# Nanobody variants against holo-[acyl-carrier-protein] synthase

Target, holo-[acyl-carrier-protein] synthase from an Armatimonadota bacterium: MVDGIGTDIIEIARVAAAIQRTRRFLPRVFTEAEVAYCQARGRPYQHYAGRFAAKEAVIKALGRAVPWRDIEILNDERGRPYCTLHGRASEIAAGRRFLISISHCELYSTATAVALVDEPAME

Starting nanobody, numbered sequentially along the chain: QVQLVESGGGLVQAGGSLRLSCAASGFTLEILIMAWYRQAPGKEREWVAAINAEIGSTKYADSVKGRFTISRDNAKNTVYLQMNSLKPEDTAVYYCYVYSSSTYWGQGTQVTVSA

Computed backbone of the complex, before any changes:
């Protein structure tokens, strides 16, 4: 059952500027595994922007503020993004799982998050 | 000029140990993250261990937990990776990573673990 939905769109240049001008932004927002993924890509800021949009979408789908680092966006072996929750976000989201999708164009990244709860096994 | 100088790599038999060092110089701002990454032939670079001074955390990839220890000497701006109980799958080029206001990578040091 769908328990929430969130979407976010952000200018890639705005995320790039945040990382470049506010030096504490990157370590406060992104996990080390996320940095590894983004830095391995040919267009790192596009991927940072996509992950930031995905984190914002998850927050909106959850309907509660949580630390950005508690929402970890990784890719599976086929390159599909998925969400892992940690710490406070995991506690707040107990019983929920999230599906995410990320898309980019030259100037923007966008993401959608759907919160799902397992339906009770009985009536 | 910012420089990262890695050392301590080499050839070791499975079960052995190595200690990697990365000396960071030329930084004018506080270093916020010091980390190690590795890349095996034909694979993507993967994160190994990190110290995030901004949030006060030390973290390890699951594949190295209990075997590897990251530490730093702030007076020398040097990060270390103590690698124990090495396995052939740990064979890779190991890269030092530093973040202050930008991301910086070292040139890499080869670690080869023979069976």

All structures and binding outcomes here were predicted by computation, and none was measured.

## 1. p.Glu30Asp + p.Thr103Lys

In CDR1, Glu30 formed a salt bridge with target Arg24 and hydrogen-bonded through its backbone to target Arg23. In CDR3, Thr103 rested against target Gln39. The mutant was strongly disfavored by the calculation relative to the starting design, which remained the baseline. It could not be placed reliably on the target. Aspartate preserved the negative charge, whereas lysine brought a positive one toward an arginine-rich surface, a possible but untested cause.

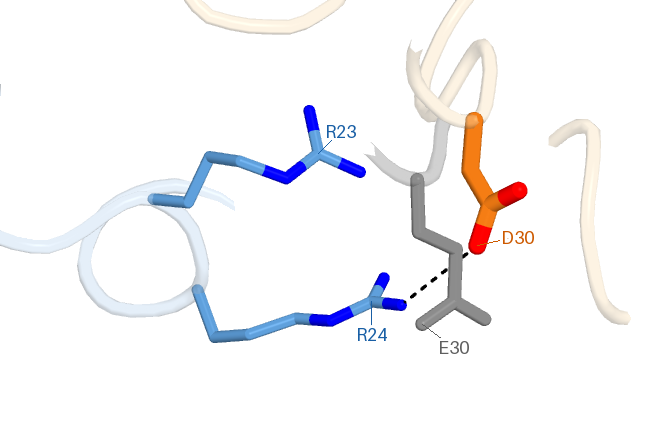
The p.Glu30Asp change beside target Arg23 and Arg24, with the old side chain gray, the new one orange and target residues blue. These views use one predicted model apiece and draw its polar contacts as dashes; only those that persist from model to model count as bonds in the text.

## 2. p.Leu32Lys + p.Tyr97Leu

Leu32 of CDR1 lay against target Arg23, Arg24 and Pro27, while Tyr97 of CDR3 only grazed target Val35. The result was a large predicted loss, with no dependable binding arrangement. Leucine can cover the hydrocarbon stems of arginines without repelling their charged tips, so lysine plausibly suited this spot poorly. Losing the Tyr97 ring may also have mattered.

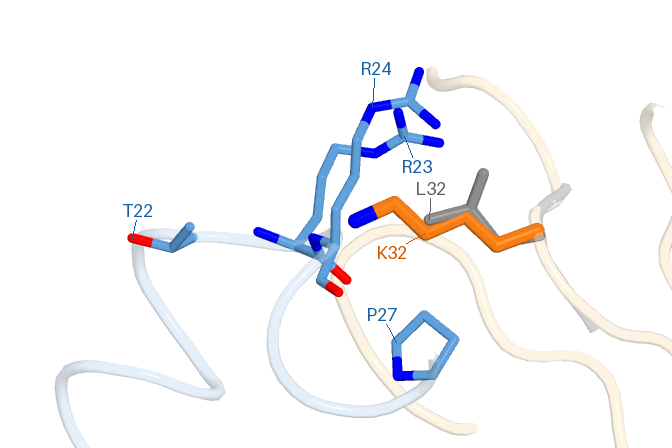
The p.Leu32Lys change, laid onto the earlier design's pose, near target Arg23, Arg24 and Pro27.

## 3. p.Ala53Val + p.Ile55Asp

Both changes fell in CDR2, where Ala53 had no consistent target contact and Ile55 leaned on target Arg69. Together they were predicted to impair binding, and the mutant's position on the target was uncertain. Although aspartate could in principle pair with arginine, this site may have needed nonpolar bulk more than an opposite charge. Valine could also have crowded the loop.

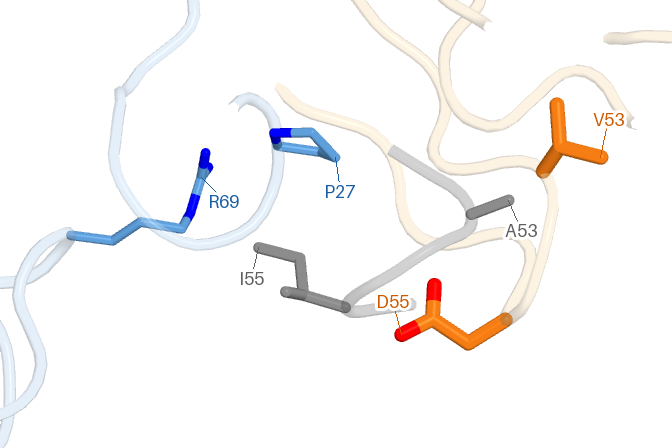
The p.Ala53Val and p.Ile55Asp changes, laid onto the earlier design's pose, with target Pro27 and Arg69.

## 4. p.Tyr97Ile + p.Thr103Pro

This mutant altered both flanks of CDR3, where Tyr97 brushed target Val35 and Thr103 met target Gln39. The calculation disfavored it heavily and gave no trustworthy complex. Proline restricts the backbone and removes an amide hydrogen, which may have distorted the short loop. Tyr97 might also have supported the loop more than its faint target contact suggested.

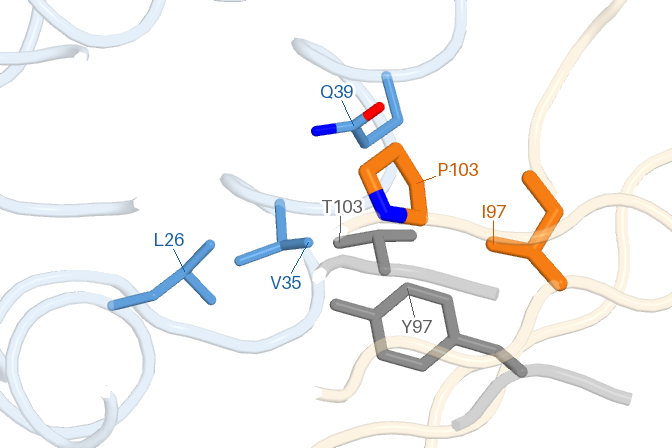
The p.Tyr97Ile and p.Thr103Pro changes with target Leu26, Val35 and Gln39.

## 5. p.Leu32Val + p.Tyr99Val

Leu32 covered target Arg23, Arg24 and Pro27. Tyr99, in CDR3, hydrogen-bonded to the backbone of target Ile19 and Arg23 and lay against target Leu26. A large predicted loss followed, and the docking was unreliable. Valine has neither leucine's reach nor tyrosine's ring and hydroxyl, so the pair probably left this helical patch poorly covered.

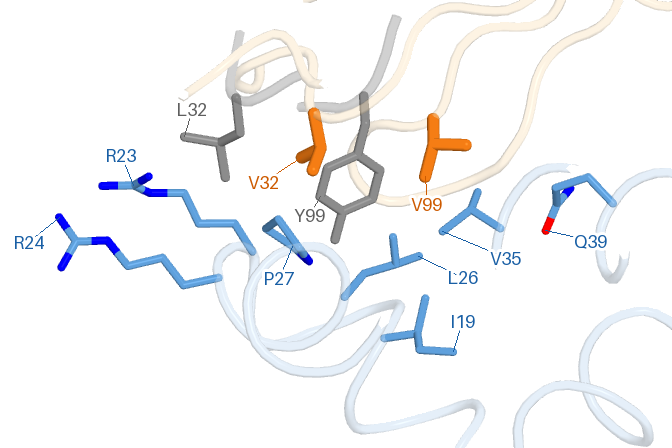
The p.Leu32Val and p.Tyr99Val changes among target Ile19, Arg23, Arg24, Leu26 and Pro27.

## 6. p.Glu54Asp + p.Tyr99Gly

Glu54 of CDR2 stretched across target Arg24, Pro27 and Arg28, forming salt bridges with the arginines. Tyr99 touched target Leu26 and bonded to the nearby target backbone. Binding was predicted to be greatly impaired, and no credible complex emerged. Glycine removed the entire tyrosine side chain and likely loosened CDR3, while aspartate kept the charge at position 54 with less reach.

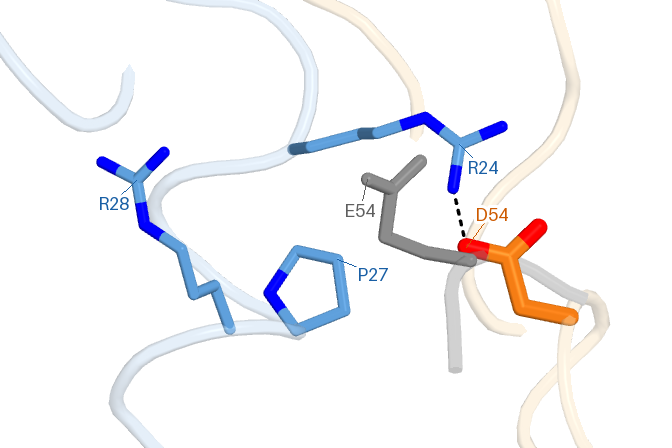
The p.Glu54Asp change with target Arg24, Pro27 and Arg28.

## 7. p.Ile55Ser + p.Ser101Phe

Ile55 contacted target Arg69, and Ser101 of CDR3 sat against target Arg23. This combination was strongly disfavored by the calculation, which left its placement unresolved. Serine again took nonpolar surface away from position 55, and phenylalanine may have been too large for the space beside target Arg23.

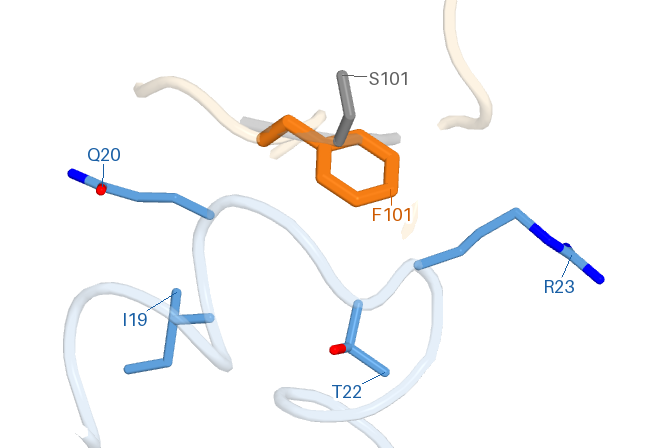
The p.Ser101Phe change near target Ile19, Gln20, Thr22 and Arg23.

## 8. p.Asn52Leu + p.Thr103Ala

Asn52 of CDR2 hydrogen-bonded to target Glu32 and the backbone of target Pro27, while Thr103 adjoined target Gln39. The predicted loss was large, and no reliable interface was obtained. Leucine resembles asparagine in size but cannot form side-chain hydrogen bonds, so it may have left the target carboxylate without a partner. Alanine also removed a polar group, and the effects could not be separated.

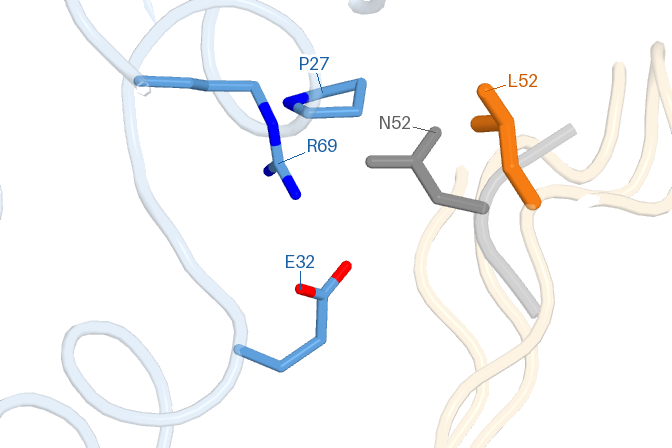
The p.Asn52Leu change, laid onto the earlier design's pose, with target Pro27, Glu32 and Arg69.

## 9. p.Tyr97Glu + p.Ser100Arg

Tyr97 made marginal contact with target Val35, and the backbone of Ser100, also in CDR3, hydrogen-bonded to target Arg23. The changes were predicted to impair binding severely, leaving the complex poorly defined. Arginine would have put like charges together at target Arg23, and glutamate would have set a charge near nonpolar target Val35. Either could explain the result.

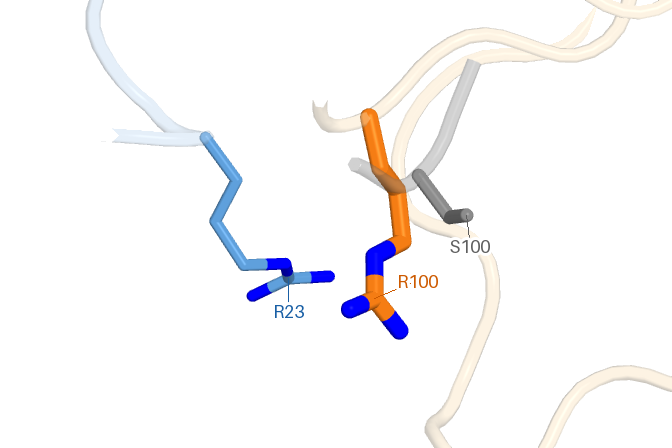
The p.Ser100Arg change, laid onto the earlier design's pose, beside target Arg23.

## 10. p.Thr58His + p.Thr103Asn

Thr58 of CDR2 had no persistent contact with the target, and Thr103 lay against target Gln39. The pair produced a predicted gain, and both changes entered the baseline. His58 likewise made no lasting contact, and Asn103 only skimmed target Gln39, so the contacts did not explain the improvement. They did suggest that a close fit at position 103 was dispensable.

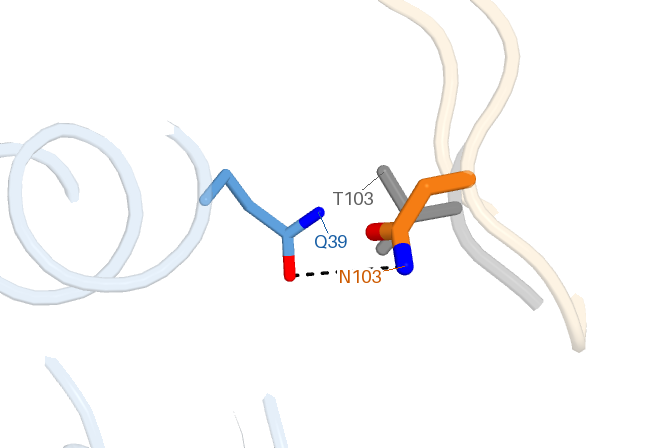
The p.Thr103Asn change beside target Gln39.

## 11. p.Leu32Met + p.Glu54Asp

In the baseline, Leu32 touched target Arg23, Arg24 and Pro27, and Glu54 spanned target Arg24, Pro27 and Arg28. Against that baseline, the mutant showed a large predicted loss. Met32 retained leucine's partners. Asp54 kept its salt bridges to target Arg24 and Arg28 but no longer lay against target Pro27 or Arg28. Elsewhere, Ser100 lost its backbone hydrogen bond to target Arg23, while Tyr99 regained one to the backbone of target Ile19. A shorter acid and a more flexible methionine may have loosened the fit despite intact charge pairing.

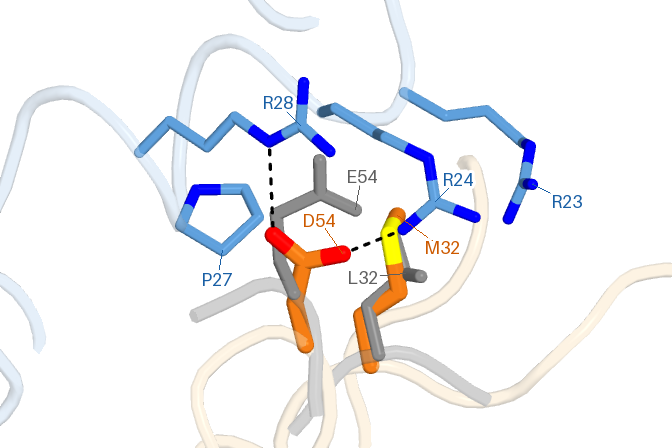
The p.Leu32Met and p.Glu54Asp changes with target Arg23, Arg24, Pro27 and Arg28.

## 12. p.Glu30Asp + p.Ile55Trp

Glu30 paired with target Arg24 and bonded through its backbone to target Arg23, while Ile55 rested on target Arg69. The calculation strongly favored this mutant, which became the baseline. Asp30 preserved the glutamate's interactions, and Trp55 lay against target Arg69, where a broad aromatic ring could offer extra surface and cation–π attraction.

The binder also appeared to settle differently. Its Ile33 reached target Val35, and its framework Tyr37 and Trp47 reached target Ala40 and target Tyr37, respectively. In exchange, Trp47 left target Glu32, Asn52 lost its bond to the backbone of target Pro27, and Glu54 no longer lay along target Arg24, though their salt bridge survived. Neither change could be credited alone. The presence of Asp30 here did point to Lys103 as the likelier problem in mutant 1, although the backgrounds differed.

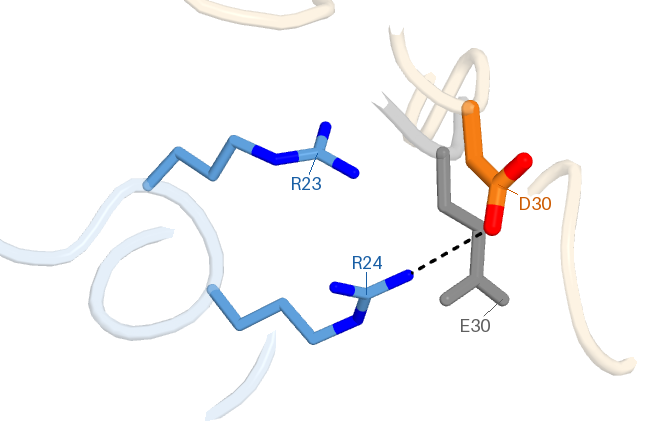
The p.Glu30Asp change with target Arg23 and Arg24.

## 13. p.Leu32Ile + p.Ser57Ile

Leu32 now contacted target Arg23 and Arg24, and Ser57 of CDR2 hydrogen-bonded to target Glu32 and Arg69. These changes brought a large predicted loss relative to the new baseline, with no secure placement. Ile57 lacked the hydroxyl that had linked oppositely charged target residues. Isoleucine also branches closer to the backbone than leucine, which may have spoiled the fit at position 32.

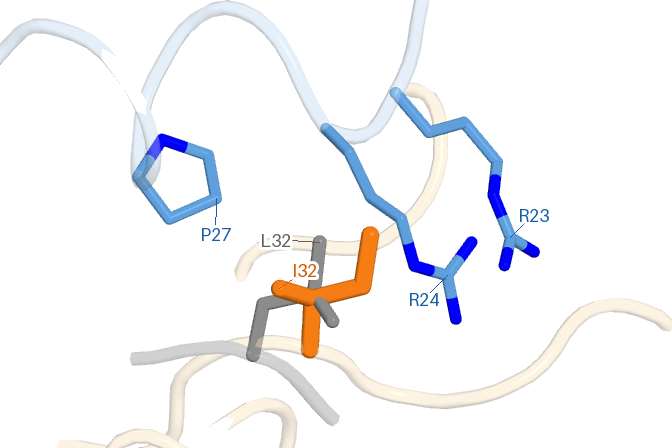
The p.Leu32Ile change with target Arg23, Arg24 and Pro27.

## 14. p.Asp30Asn + p.Ile33Leu

Asp30 held the salt bridge to target Arg24 and the backbone bond to target Arg23, and Ile33, also in CDR1, touched target Val35. Though conservative in size, the changes were strongly disfavored by the calculation, and the binding mode became uncertain. Neutral asparagine could not sustain a salt bridge, and leucine's different branching may have fitted less well against the valine.

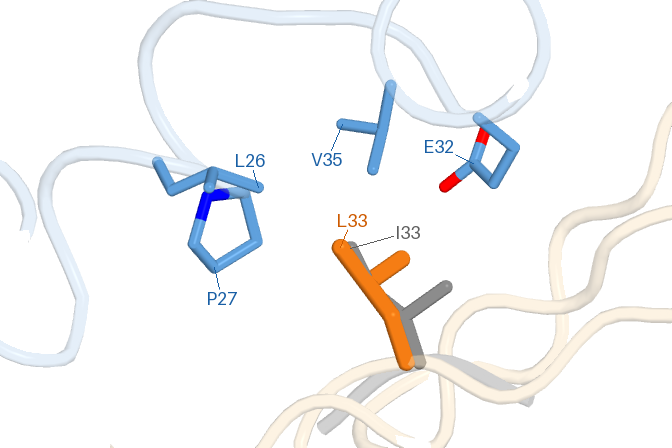
The p.Ile33Leu change among target Leu26, Pro27, Glu32 and Val35.

## 15. p.Asp30Glu + p.Ser101Val

This mutant restored the original residue at position 30, where aspartate engaged target Arg23 and Arg24, and replaced Ser101, which abutted target Arg23. It was predicted to impair binding greatly and yielded no convincing complex. Glutamate had made the same contacts in earlier baselines, so crowding by valine was a reasonable suspect, echoing Phe101. The shifted interface might also have preferred the shorter acid.

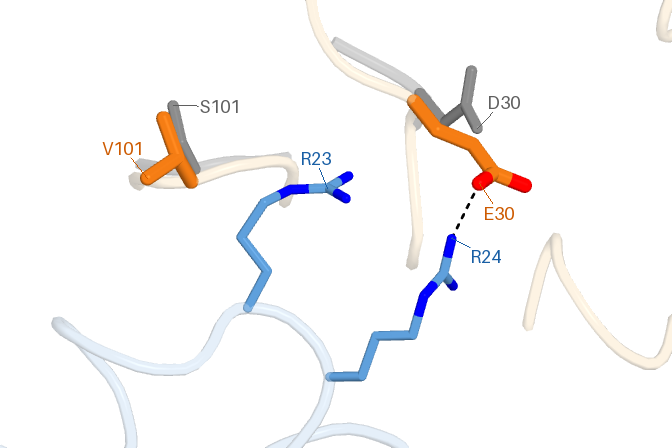
The p.Asp30Glu and p.Ser101Val changes with target Arg23 and Arg24.

## 16. p.Asn52Leu + p.Trp55Glu

Asn52 sat against target Glu32 and hydrogen-bonded to it, while Trp55 covered target Arg69. The calculation returned a large predicted loss and could not settle on an interface. Leucine again removed a hydrogen-bond donor, and glutamate gave up the aromatic surface. As with Asp55, an acid offered no evident compensation, perhaps because target Glu32 was also nearby.

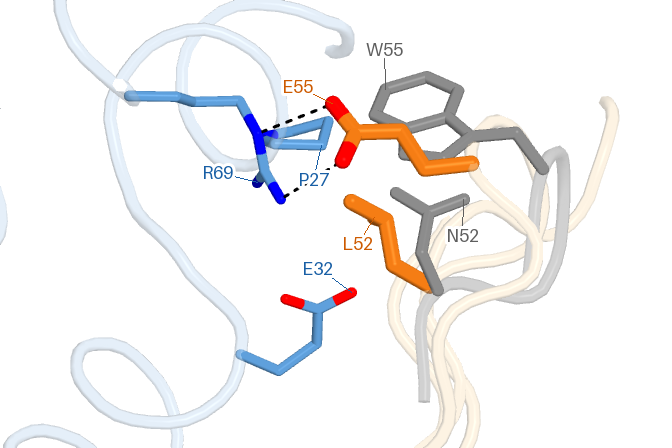
The p.Asn52Leu and p.Trp55Glu changes with target Pro27, Glu32 and Arg69.

## 17. p.Glu54Asp + p.Tyr99Trp

Glu54 formed a salt bridge with target Arg24. Tyr99 nestled against target Arg23 and Leu26 and hydrogen-bonded to that arginine's backbone. The mutant was heavily disfavored by the calculation, and its modelled position was unreliable. Tryptophan is bulkier than tyrosine and lacks its hydroxyl, so aromatic character alone may not have sufficed. Asp54 had appeared in other predicted losses, however, and could equally have been responsible.

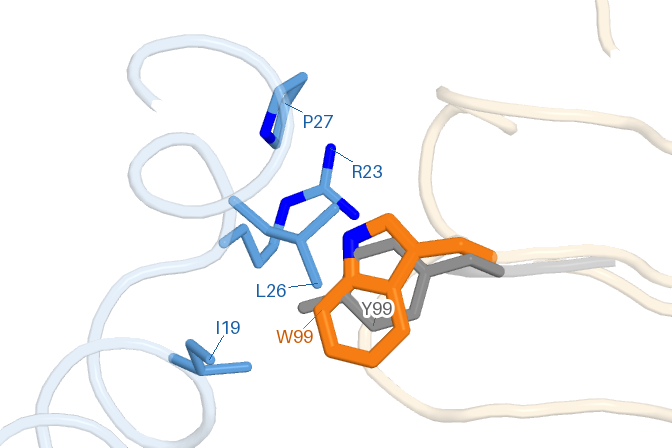
The p.Tyr99Trp change among target Ile19, Arg23, Leu26 and Pro27.

## 18. p.Ile33Trp + p.Lys59Leu

Ile33 touched target Val35, while Lys59 of CDR2 ran along target Glu32 and Ala33 and formed a salt bridge with target Glu72. Binding was predicted to be much impaired, with no well-defined complex. Leucine removed the positive charge facing an acidic patch, and tryptophan may have overfilled the space beside target Val35.

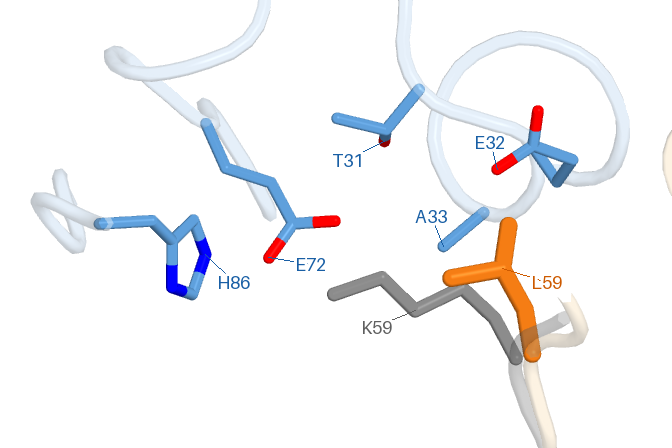
The p.Lys59Leu change, laid onto the earlier design's pose, with target Glu32, Ala33 and Glu72.

## The best design and what the predictions favored

Mutant 12 was the best overall, carrying p.Glu30Asp + p.Ile55Trp + p.Thr58His + p.Thr103Asn. It showed a large predicted gain over the start and a confidently modelled interface.

Its sequence: QVQLVESGGGLVQAGGSLRLSCAASGFTLDILIMAWYRQAPGKEREWVAAINAEWGSHKYADSVKGRFTISRDNAKNTVYLQMNSLKPEDTAVYYCYVYSSSNYWGQGTQVTVSA

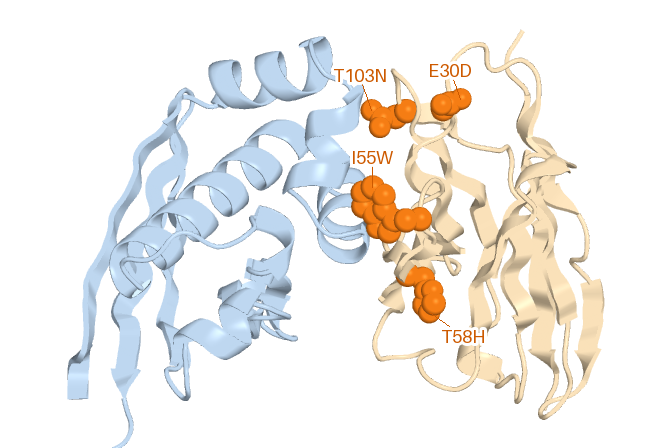
The whole final complex, with the target pale blue, the binder pale orange and side chains that differ from the start as orange spheres.

Because every mutant paired changes, preferences at single positions remained inferences. Around target Arg23 and Arg24, the predictions favored acidic binder residues, Asp30 and Glu54, alongside nonpolar Leu29 and Leu32. Binder Tyr99 supplied both a ring against target Leu26 and a hydrogen bond to the target backbone, with small serines at 100 and 101 sitting close to target Arg23.

Around target Glu32, Arg69 and Glu72, they favored hydrogen-bonding Asn52 and Ser57, positive Lys59 and a large aromatic residue at binder position 55. Along the target helix from Ala33 to Ala40, the binder's Ile33, Tyr97 and framework Tyr37 and Trp47 provided nonpolar and aromatic cover.

The disfavored mutants suggested avoiding added positive charge near target Arg23 and Arg24, bulk at binder position 101, small or acidic residues at 55, and nonpolar replacements at 52, 57 or 59. Even close substitutes warranted caution, since every mutant that replaced binder Leu32, Ile33, Glu54, Tyr97 or Tyr99 was a predicted loss.